Side-chain changes in an antibody Fv against a Bacteroidota glyoxalase superfamily protein

The target was a Glyoxalase/Bleomycin resistance protein/Dioxygenase superfamily protein from Bacteroidota.

Target sequence: MTINHLNLPVSNVAEATTFFESHFDFKCLETKGDNMIAVLRNPADFTLVLMSSKMNRNENTTYPDAFHIGFILDSTEKVNETFSKLKAGGIQLEREPQKIRDSFGFYFYFGELFIEVAHYLD

Starting Fv, numbered sequentially along each chain: VH: QVQLVQSGAEVKKPGASVKVSCKASGYTSYFVFLHWVRQAPGQGLEWMGETLFNYDFETYNEKFKGKATMTRDTSTSTAYMELSSLRSEDTAVYYCTIYDILQQSDRYWGQGTLVTVSS VL: DIVMTQTPLSLSVTPGQPASISCRSSQSLLNSYGNILLEWYLQKPGQSPKLLIYKVSNRYSGVPDRFSGSGSGTDFTLKISRVEAEDVGVYYCFQRLDDKYTFGQGTKLEIK

Folding the sequences together gives this model.
């Protein structure tokens, strides 16, 4: 059993689509309602559905505390490359990649979304 | 299995309205668009609009804005399409069909509902 | 609106022979993320339409491999390598660009 997809509410679907396509190897397959919904897929056949937070049925407008998503990369070199590309793309990055217990990586925010990029050390 | 069952044929006079229903059963996905398509006698298919079944989201073909109203009742898993101010040109078979955005290849069609508008 | 023009509008084919149906769009169907959501449907007499091909060239589950789709930009083709009696009906192309969806006018296929 594997996680097949994630439905992720975002404040700006078009901007998030560009972000995930530019930095995390997703390809947008289809959008609906003038970018109210976007369906993205990566080479591992994982589906990311971005939905405008304007469509939320609850009153919540933010993610629960500690919510984040993580991308595990094959090497420390790829972690550093990802950091550099994000920085060049104008993403605010507060800390350089560093060793944290059994991993090498960094965290950052894209809007309100907390994201981890890391490589597991052995 | 997914099934779409539509309401029965209707005969209406010009100026009346009609409400066609489409009940979905065996349906389990939350990200499904339900489309309405019409086919006048001897004519091709014409897309009328769509709704996202579990959320307030509708898109109409401009031709049918003000003519068609698409609604749904999630408690009964039923979609509705109402046509107002009927004219003889509205005589057609009306289909509902489901598109699952997660499974971009999946398509399910209702059996069609004949609406006849005659004096 | 994007106009989808099918040719021919009617086709009479001897069983076992190939058939080809063209669909041309009034503008490119390539969306801003590099995909073309072009579909082919068959409506057999007295039945609801059924999907044959999605995303230009992908056969829907259970569709015989004698059906194939191809094309890009504005020009798309459905081919039947060997027409069988069960293939009788009306074929439609359908585009799903930017939530303003349109069908072609249909191509009626008959057995000669």
């Amino acid at each position: 059993m594997t996680i097949n997809h994630l439905n992720l509410p975002v404040s700006n679907v078009a901007e998030a689509t560009t972000f995930f396509e530019s930095h995390f190897d997703f390809k947008c397959l289809e959008t609906k309602g003038d970018n109210m919904i976007a369906v993205l897929r990566n080479p591992a056949d994982f589906t990311l559905v971005l939905m405008s937070s304007k469509m939320n049925r609850n009153e919540n407008t933010t993610y629960p505390d500690a919510f984040h998503i993580g991308f595990i990369l094959d090497s420390t070199e790829k972690v550093n490359e990802t950091f550099s590309k994000l920085k060049a793309g104008g993403i605010q990055l507060e800390r350089e990649p560093q060793k944290i217990r059994d991993s090498f990586g960094f965290y950052f925010y894209f809007g309100e979304l907390f994201i981890e990029v890391a490589h597991y050390l052995d | 299995q997914v099934q779409l069952v539509q309401s029965g044929a209707e005969v209406k006079k010009p100026g009346a309205s009609v409400k066609v229903s489409c009940k979905a059963s065996g349906y389990t996905s939350y990200f499904v668009f339900l489309h309405w398509v019409r086919q006048a006698p001897g004519q091709g298919l014409e897309w009328m609009g769509e709704t996202l079944f579990n959320y307030d989201f509708e898109t109409y073909n401009e031709k049918f804005k003000g003519k068609a109203t698409m609604t749904r009742d999630t408690s009964t898993s039923t979609a509705y399409m109402e046509l107002s101010s009927l004219r003889s040109e509205d005589t057609a078979v009306y289909y509902c069909t489901i598109y699952d955005i997660l499974q971009q290849s999946d398509r399910y069609w209702g059996q069609g509902t004949l609406v006849t508008v005659s004096s | 609106d994007i106009v989808m023009t099918q040719t021919p509008l009617s086709l009479s084919v001897t069983p076992g022979q190939p058939a080809s149906i063209s669909c041309r769009s009034s503008q490119s169907l390539l969306n801003s993320y590099g995909n073309i959501l072009l579909e082919w449907y068959l409506q057999k007499p007295g039945q609801s339409p059924k999907l044959l091909i999605y995303k230009v060239s992908n056969r829907y589950s259970g569709v015989p491999d004698r059906f194939s789709g191809s094309g890009s930009g504005t020009d798309f083709t459905l081919k039947i390598s060997r027409v069988e009696a069960e293939d009788v009906g009306v074929y439609y192309c359908f585009q799903r660009l930017d939530d303003k969806y349109t069908f072609g006018q249909g191509t009626k296929l008959e057995i000669k």

Every structure and outcome described here was predicted, and none was measured.

The first trial made the change heavy F31->H in CDR-H1, where the phenylalanine lay against target N7 and M51. Predicted binding stayed about the same, so the starting Fv remained the working design. The smaller, more polar histidine only grazed target H5 and N7, suggesting that the original packing contributed little.

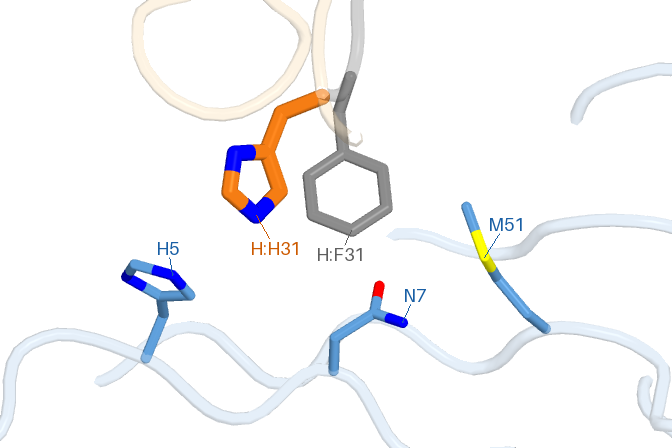
Heavy F31->H beside target H5, N7 and M51, with the old side chain gray, the new one orange and target residues blue. Dashes in these pictures mark polar contacts in a single prediction; the text goes by what most predictions agree on, which may be fewer bonds.

In CDR-H2, heavy E50->Y replaced a glutamate that formed a salt bridge with target K32. The change was computed to be neutral and was dropped. Tyrosine hardly reached target K32 and G33, and heavy F57 lost its contact with that lysine. The bridge may have been dispensable because the light chain also engaged the lysine.

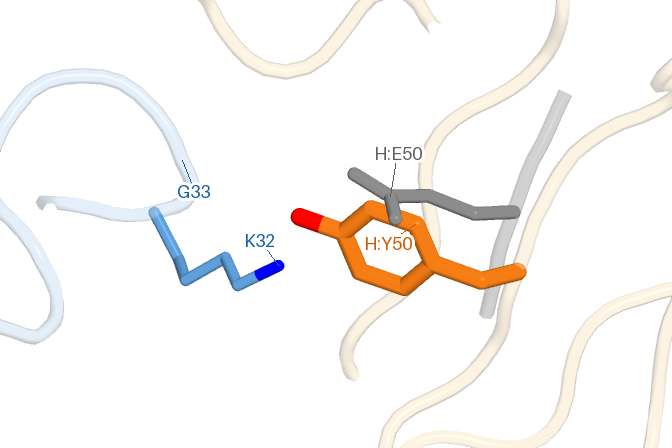
Heavy E50->Y with target K32 and G33.

The third trial combined heavy F33->Y, Y99->F and I101->T with light D99->Y. Heavy F33 had rested on target K32, heavy I101 on K32 and V39, and heavy Y99 had hydrogen-bonded to target E30. Light D99 had touched target K32 and bonded to the G33 backbone. This variant was expected to be a far weaker binder and was discarded. It could not be placed confidently on the target, so no contacts explained the loss. Disturbing several neighbors of target K32 together was one possible cause.

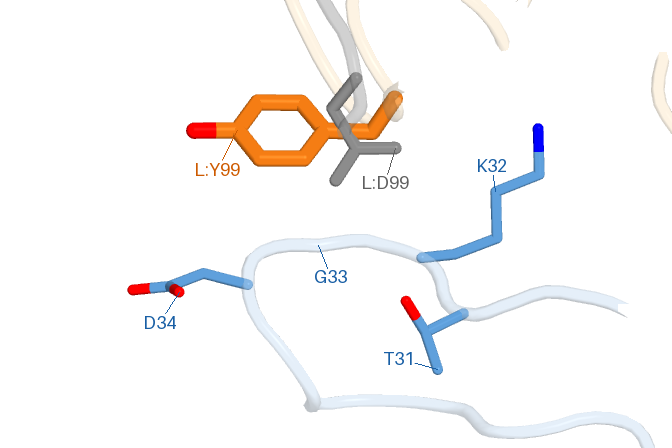
Light D99->Y with target T31, K32, G33 and D34.

Heavy Y99->K, in CDR-H3, removed the tyrosine that leaned on target E30 and hydrogen-bonded to it. Computed binding was essentially unchanged, and tyrosine stayed. Despite its complementary charge, the lysine found no lasting partner on the target, which implied that the tyrosine's bond was not essential.

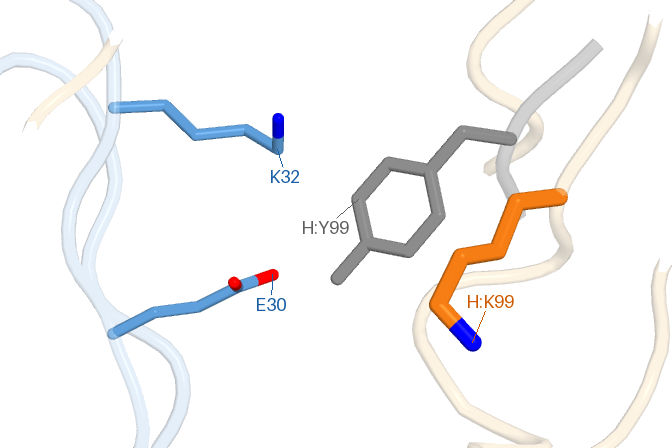
Heavy Y99->K with target E30 and K32.

Next came light L37->F in CDR-L1, at a leucine that sat against target E30. The change was computed to be favorable and entered the working design. Phenylalanine touched the same glutamate, while light R96 no longer lay close to the like charge of target K32, and light N35 lost its hydrogen bond to the target C28 backbone. Broader packing by the ring and reduced repulsion may have outweighed that loss.

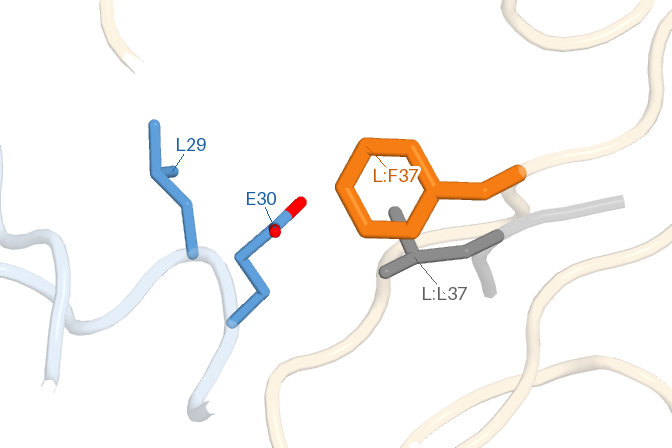
Light L37->F with target L29 and E30.

The sixth trial joined heavy Y99->H to light F37->K, R96->K and D99->W. The first three positions had met target E30 through a hydrogen bond, packing and a salt bridge, respectively. Light D99 had formed a salt bridge with target K32 and bonded to the G33 backbone. A weaker binder was expected, and the set was rejected. No reliable bound arrangement emerged. Replacing both charged CDR-L3 partners plausibly hurt, although no single change could be blamed.

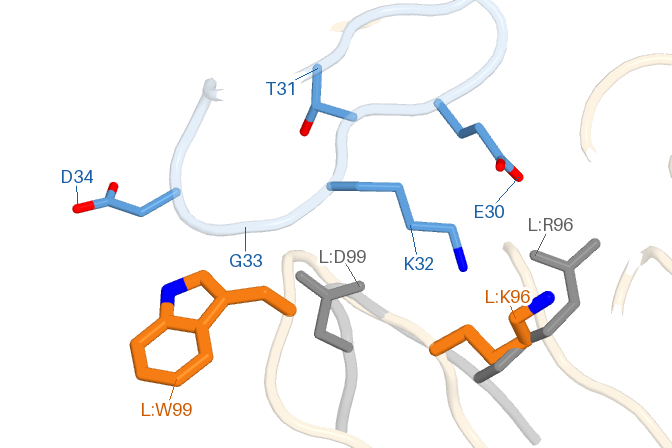
Light D99->W and R96->K with target E30, T31, K32, G33 and D34.

Heavy Y99->R exchanged the tyrosine bonded to target E30 for a long, positive side chain. The result was expected to bind about as well as the working design and was not kept. Arginine settled near the similarly charged target K32, heavy I101 lost contact with that lysine, and light Y33 gained contact with target E30. These shifts may have offset one another.

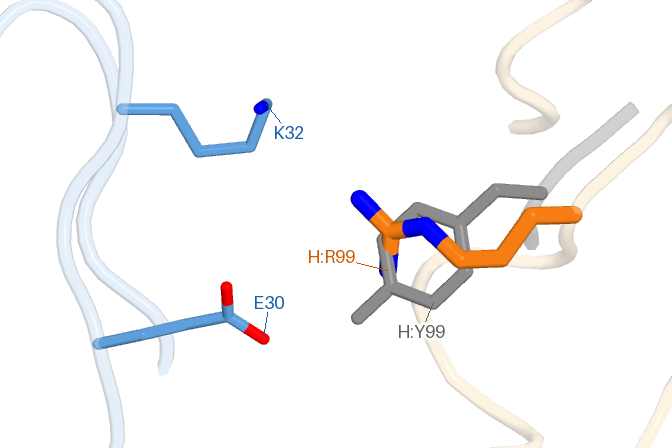
Heavy Y99->R with target E30 and K32.

The eighth trial, heavy L34->I, concerned a CDR-H1 residue with no persistent target contact. It made no appreciable difference to predicted binding, and leucine was retained. Isoleucine also stayed clear of the target, so this swap of similar hydrophobic residues probably left the interface alone.

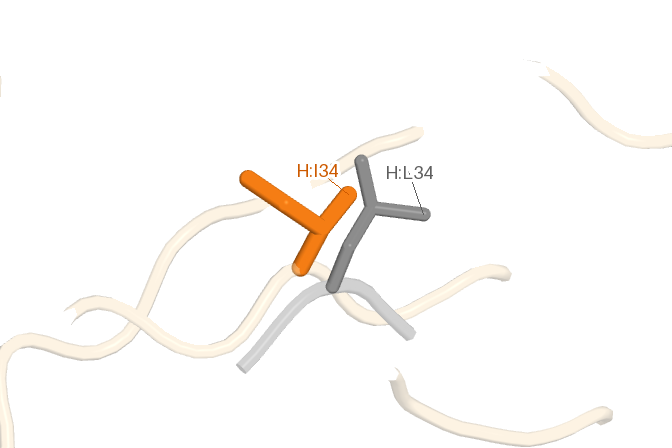
Heavy L34->I, with no target residue near enough to show.

Heavy Y30->G, F31->Y, F57->Y and Q104->K were then tried together. Heavy Y30 had brushed target R57, and heavy F31 had lain on N7 and M51. Heavy F57 had covered target K32, G33 and M55, while heavy Q104 had hydrogen-bonded to E30. The combination was computed to be neutral and was set aside. Heavy Y31 spread across target H5, N7, V49 and M51 and bonded to N7, and heavy Y57 added a bond to the target G33 backbone. Heavy G30 and K104 held no steady contacts, perhaps cancelling what the new hydroxyl groups offered.

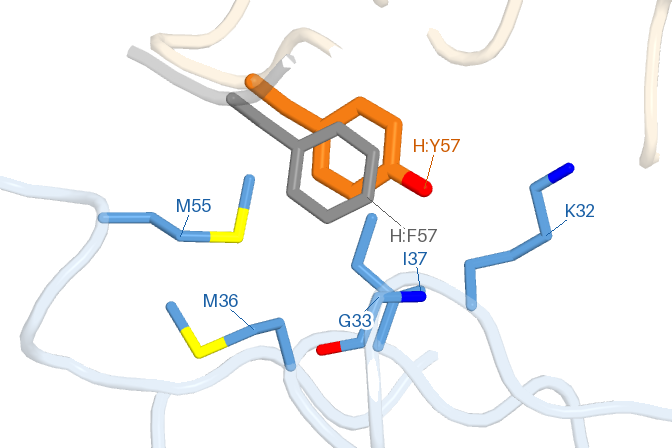
Heavy F57->Y with target K32, G33, M36, I37 and M55.

Heavy N54->Q lengthened a CDR-H2 residue that only skimmed target R57. Neither a stronger nor a weaker binder was expected, and asparagine remained. Glutamine gained a backbone hydrogen bond with target R57, but such a bond may yield little when it replaces bonds to water.

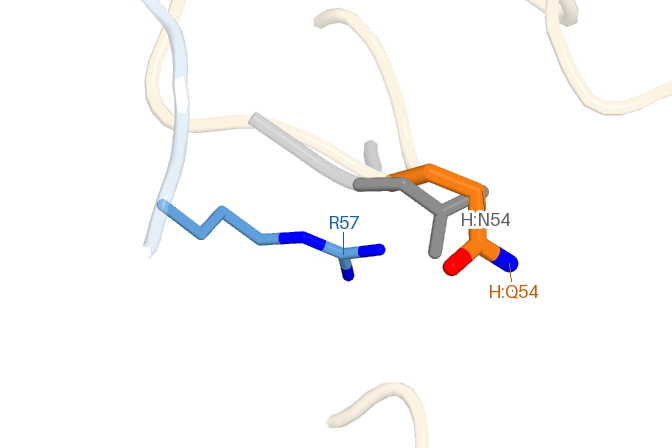
Heavy N54->Q with target R57.

In the eleventh trial, light N31->D put a negative charge on a CDR-L1 position that had hydrogen-bonded to the target L29 backbone. The variant was expected to be a stronger binder and became the working design. Aspartate itself had no stable target contact, but light Y33 now reached target E21 and light N35 regained its bond to the target C28 backbone. The benefit was therefore probably indirect, through a repositioning of the loop.

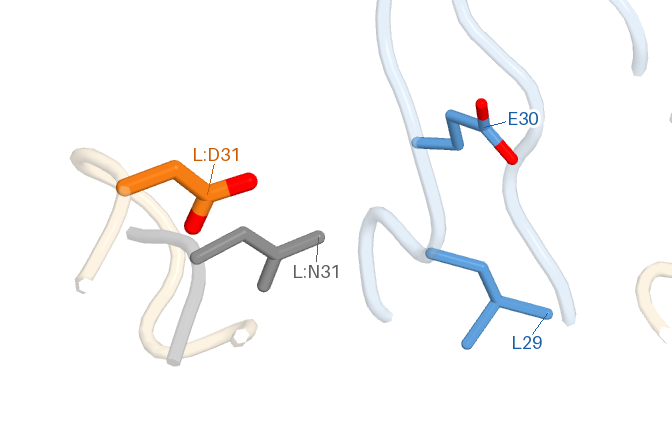
Light N31->D with target L29 and E30.

Heavy F57->L took away the CDR-H2 ring lying over target K32, G33 and M55. Modelled binding held level, and the change was not adopted. Leucine left target K32, kept G33 and M55, and reached M36 and I37, apparently trading one patch of packing for a comparable one. Heavy N54 also gained a backbone hydrogen bond with target R57.

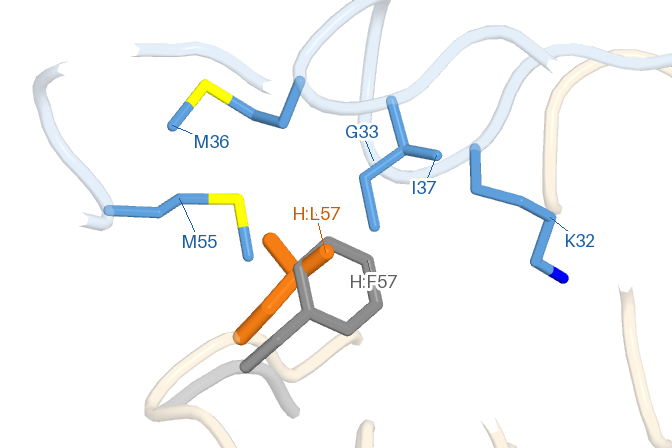
Heavy F57->L with target K32, G33, M36, I37 and M55.

Heavy L34->I was tried again, now alongside light D31, with the leucine still making no sustained target contact. Once more it was computed to be neutral and was left out. Isoleucine gained no contact either, consistent with a position outside the interface.

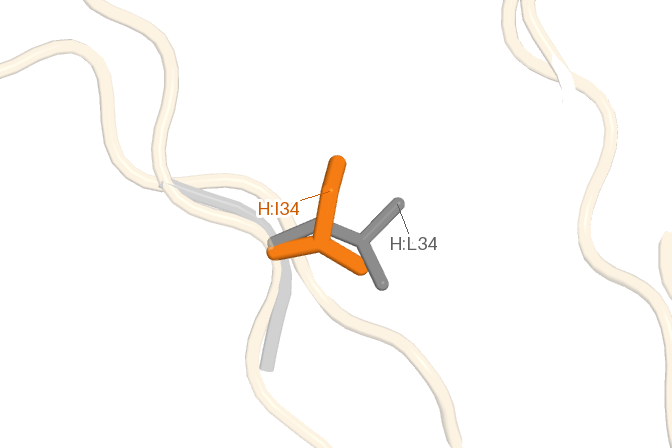
Heavy L34->I, without any target residue in drawing range.

The fourteenth trial combined heavy F31->L, N54->D, F57->L and Y99->R. Heavy F31 had touched target N7, V49 and M51, and heavy N54 had grazed R57. Heavy F57 had covered target K32, G33 and M55, and heavy Y99 had packed against and bonded to E30. Together the changes were computed to be favorable, and all were kept.

Heavy R99 now formed a salt bridge with target E30, although it lay near the positive K32. Heavy L31 touched only target V49, perhaps making room for heavy Y30, which settled onto target H5 and N7 and hydrogen-bonded to N7. Heavy D54 made a backbone hydrogen bond with target R57, and heavy L57 met target G33, M36 and M55. Heavy Y99->R and F57->L had each been neutral alone, so the gain may have come from the other changes or from their combination.

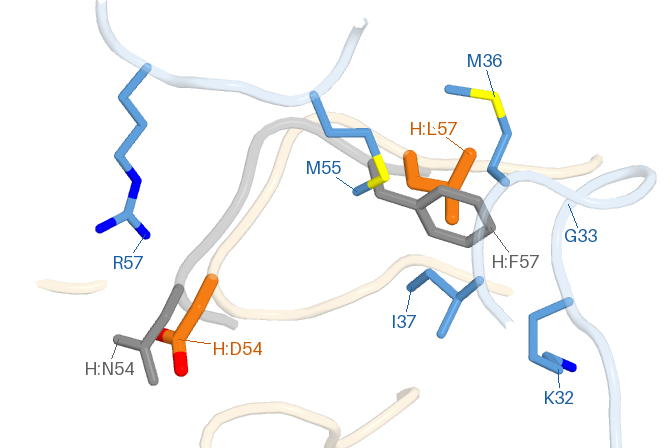
Heavy F57->L and N54->D with target K32, G33, M36, I37, M55 and R57.

The best design overall thus carried light L37->F and N31->D with heavy F31->L, N54->D, F57->L and Y99->R. It was expected to be a far stronger binder than the starting Fv, with moderate confidence in its modelled interface.

Final sequence: VH: QVQLVQSGAEVKKPGASVKVSCKASGYTSYLVFLHWVRQAPGQGLEWMGETLFDYDLETYNEKFKGKATMTRDTSTSTAYMELSSLRSEDTAVYYCTIRDILQQSDRYWGQGTLVTVSS VL: DIVMTQTPLSLSVTPGQPASISCRSSQSLLDSYGNIFLEWYLQKPGQSPKLLIYKVSNRYSGVPDRFSGSGSGTDFTLKISRVEAEDVGVYYCFQRLDDKYTFGQGTKLEIK

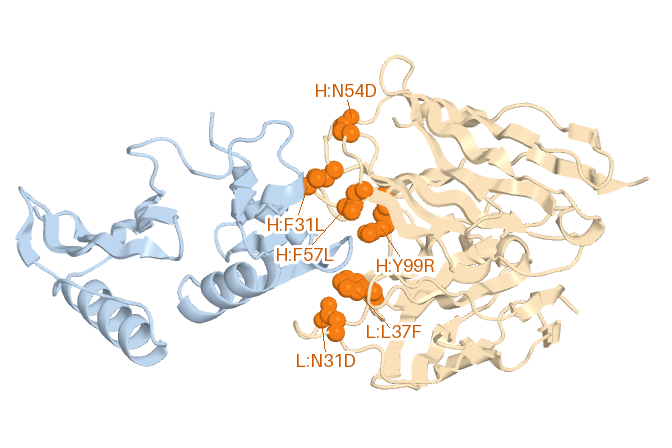
The whole final complex, with the target pale blue, the binder pale orange and side chains that differ from the start as orange spheres.

The predictions favored a binder that surrounded target E30 and K32 with opposite charges and aromatic packing. Target E30 was met by arginines at light 96 and heavy 99, a hydrogen bond from heavy Q104, and light 37, where phenylalanine was preferred to leucine. Target K32 was met by the acids light D99 and heavy E50, the ring of heavy F33 and a hydrogen bond from light Y101. Nearby, aspartate was preferred at light 31, seemingly for its effect on light Y33 and N35.

Around this charged center, the favored design placed hydrophobic side chains at heavy 31, 55, 57 and 101 against target M36, V39, V49, M51 and M55, with heavy Y30 on target H5 and N7. Heavy 31, 50, 54, 57 and 99 each tolerated single changes without a predicted gain, and an added hydrogen bond was not enough by itself. What the predictions argued against was replacing several partners of target E30 and K32 at once. Both unfavorable sets did so, and both put a bulky aromatic in place of light D99, although that change was never tested alone.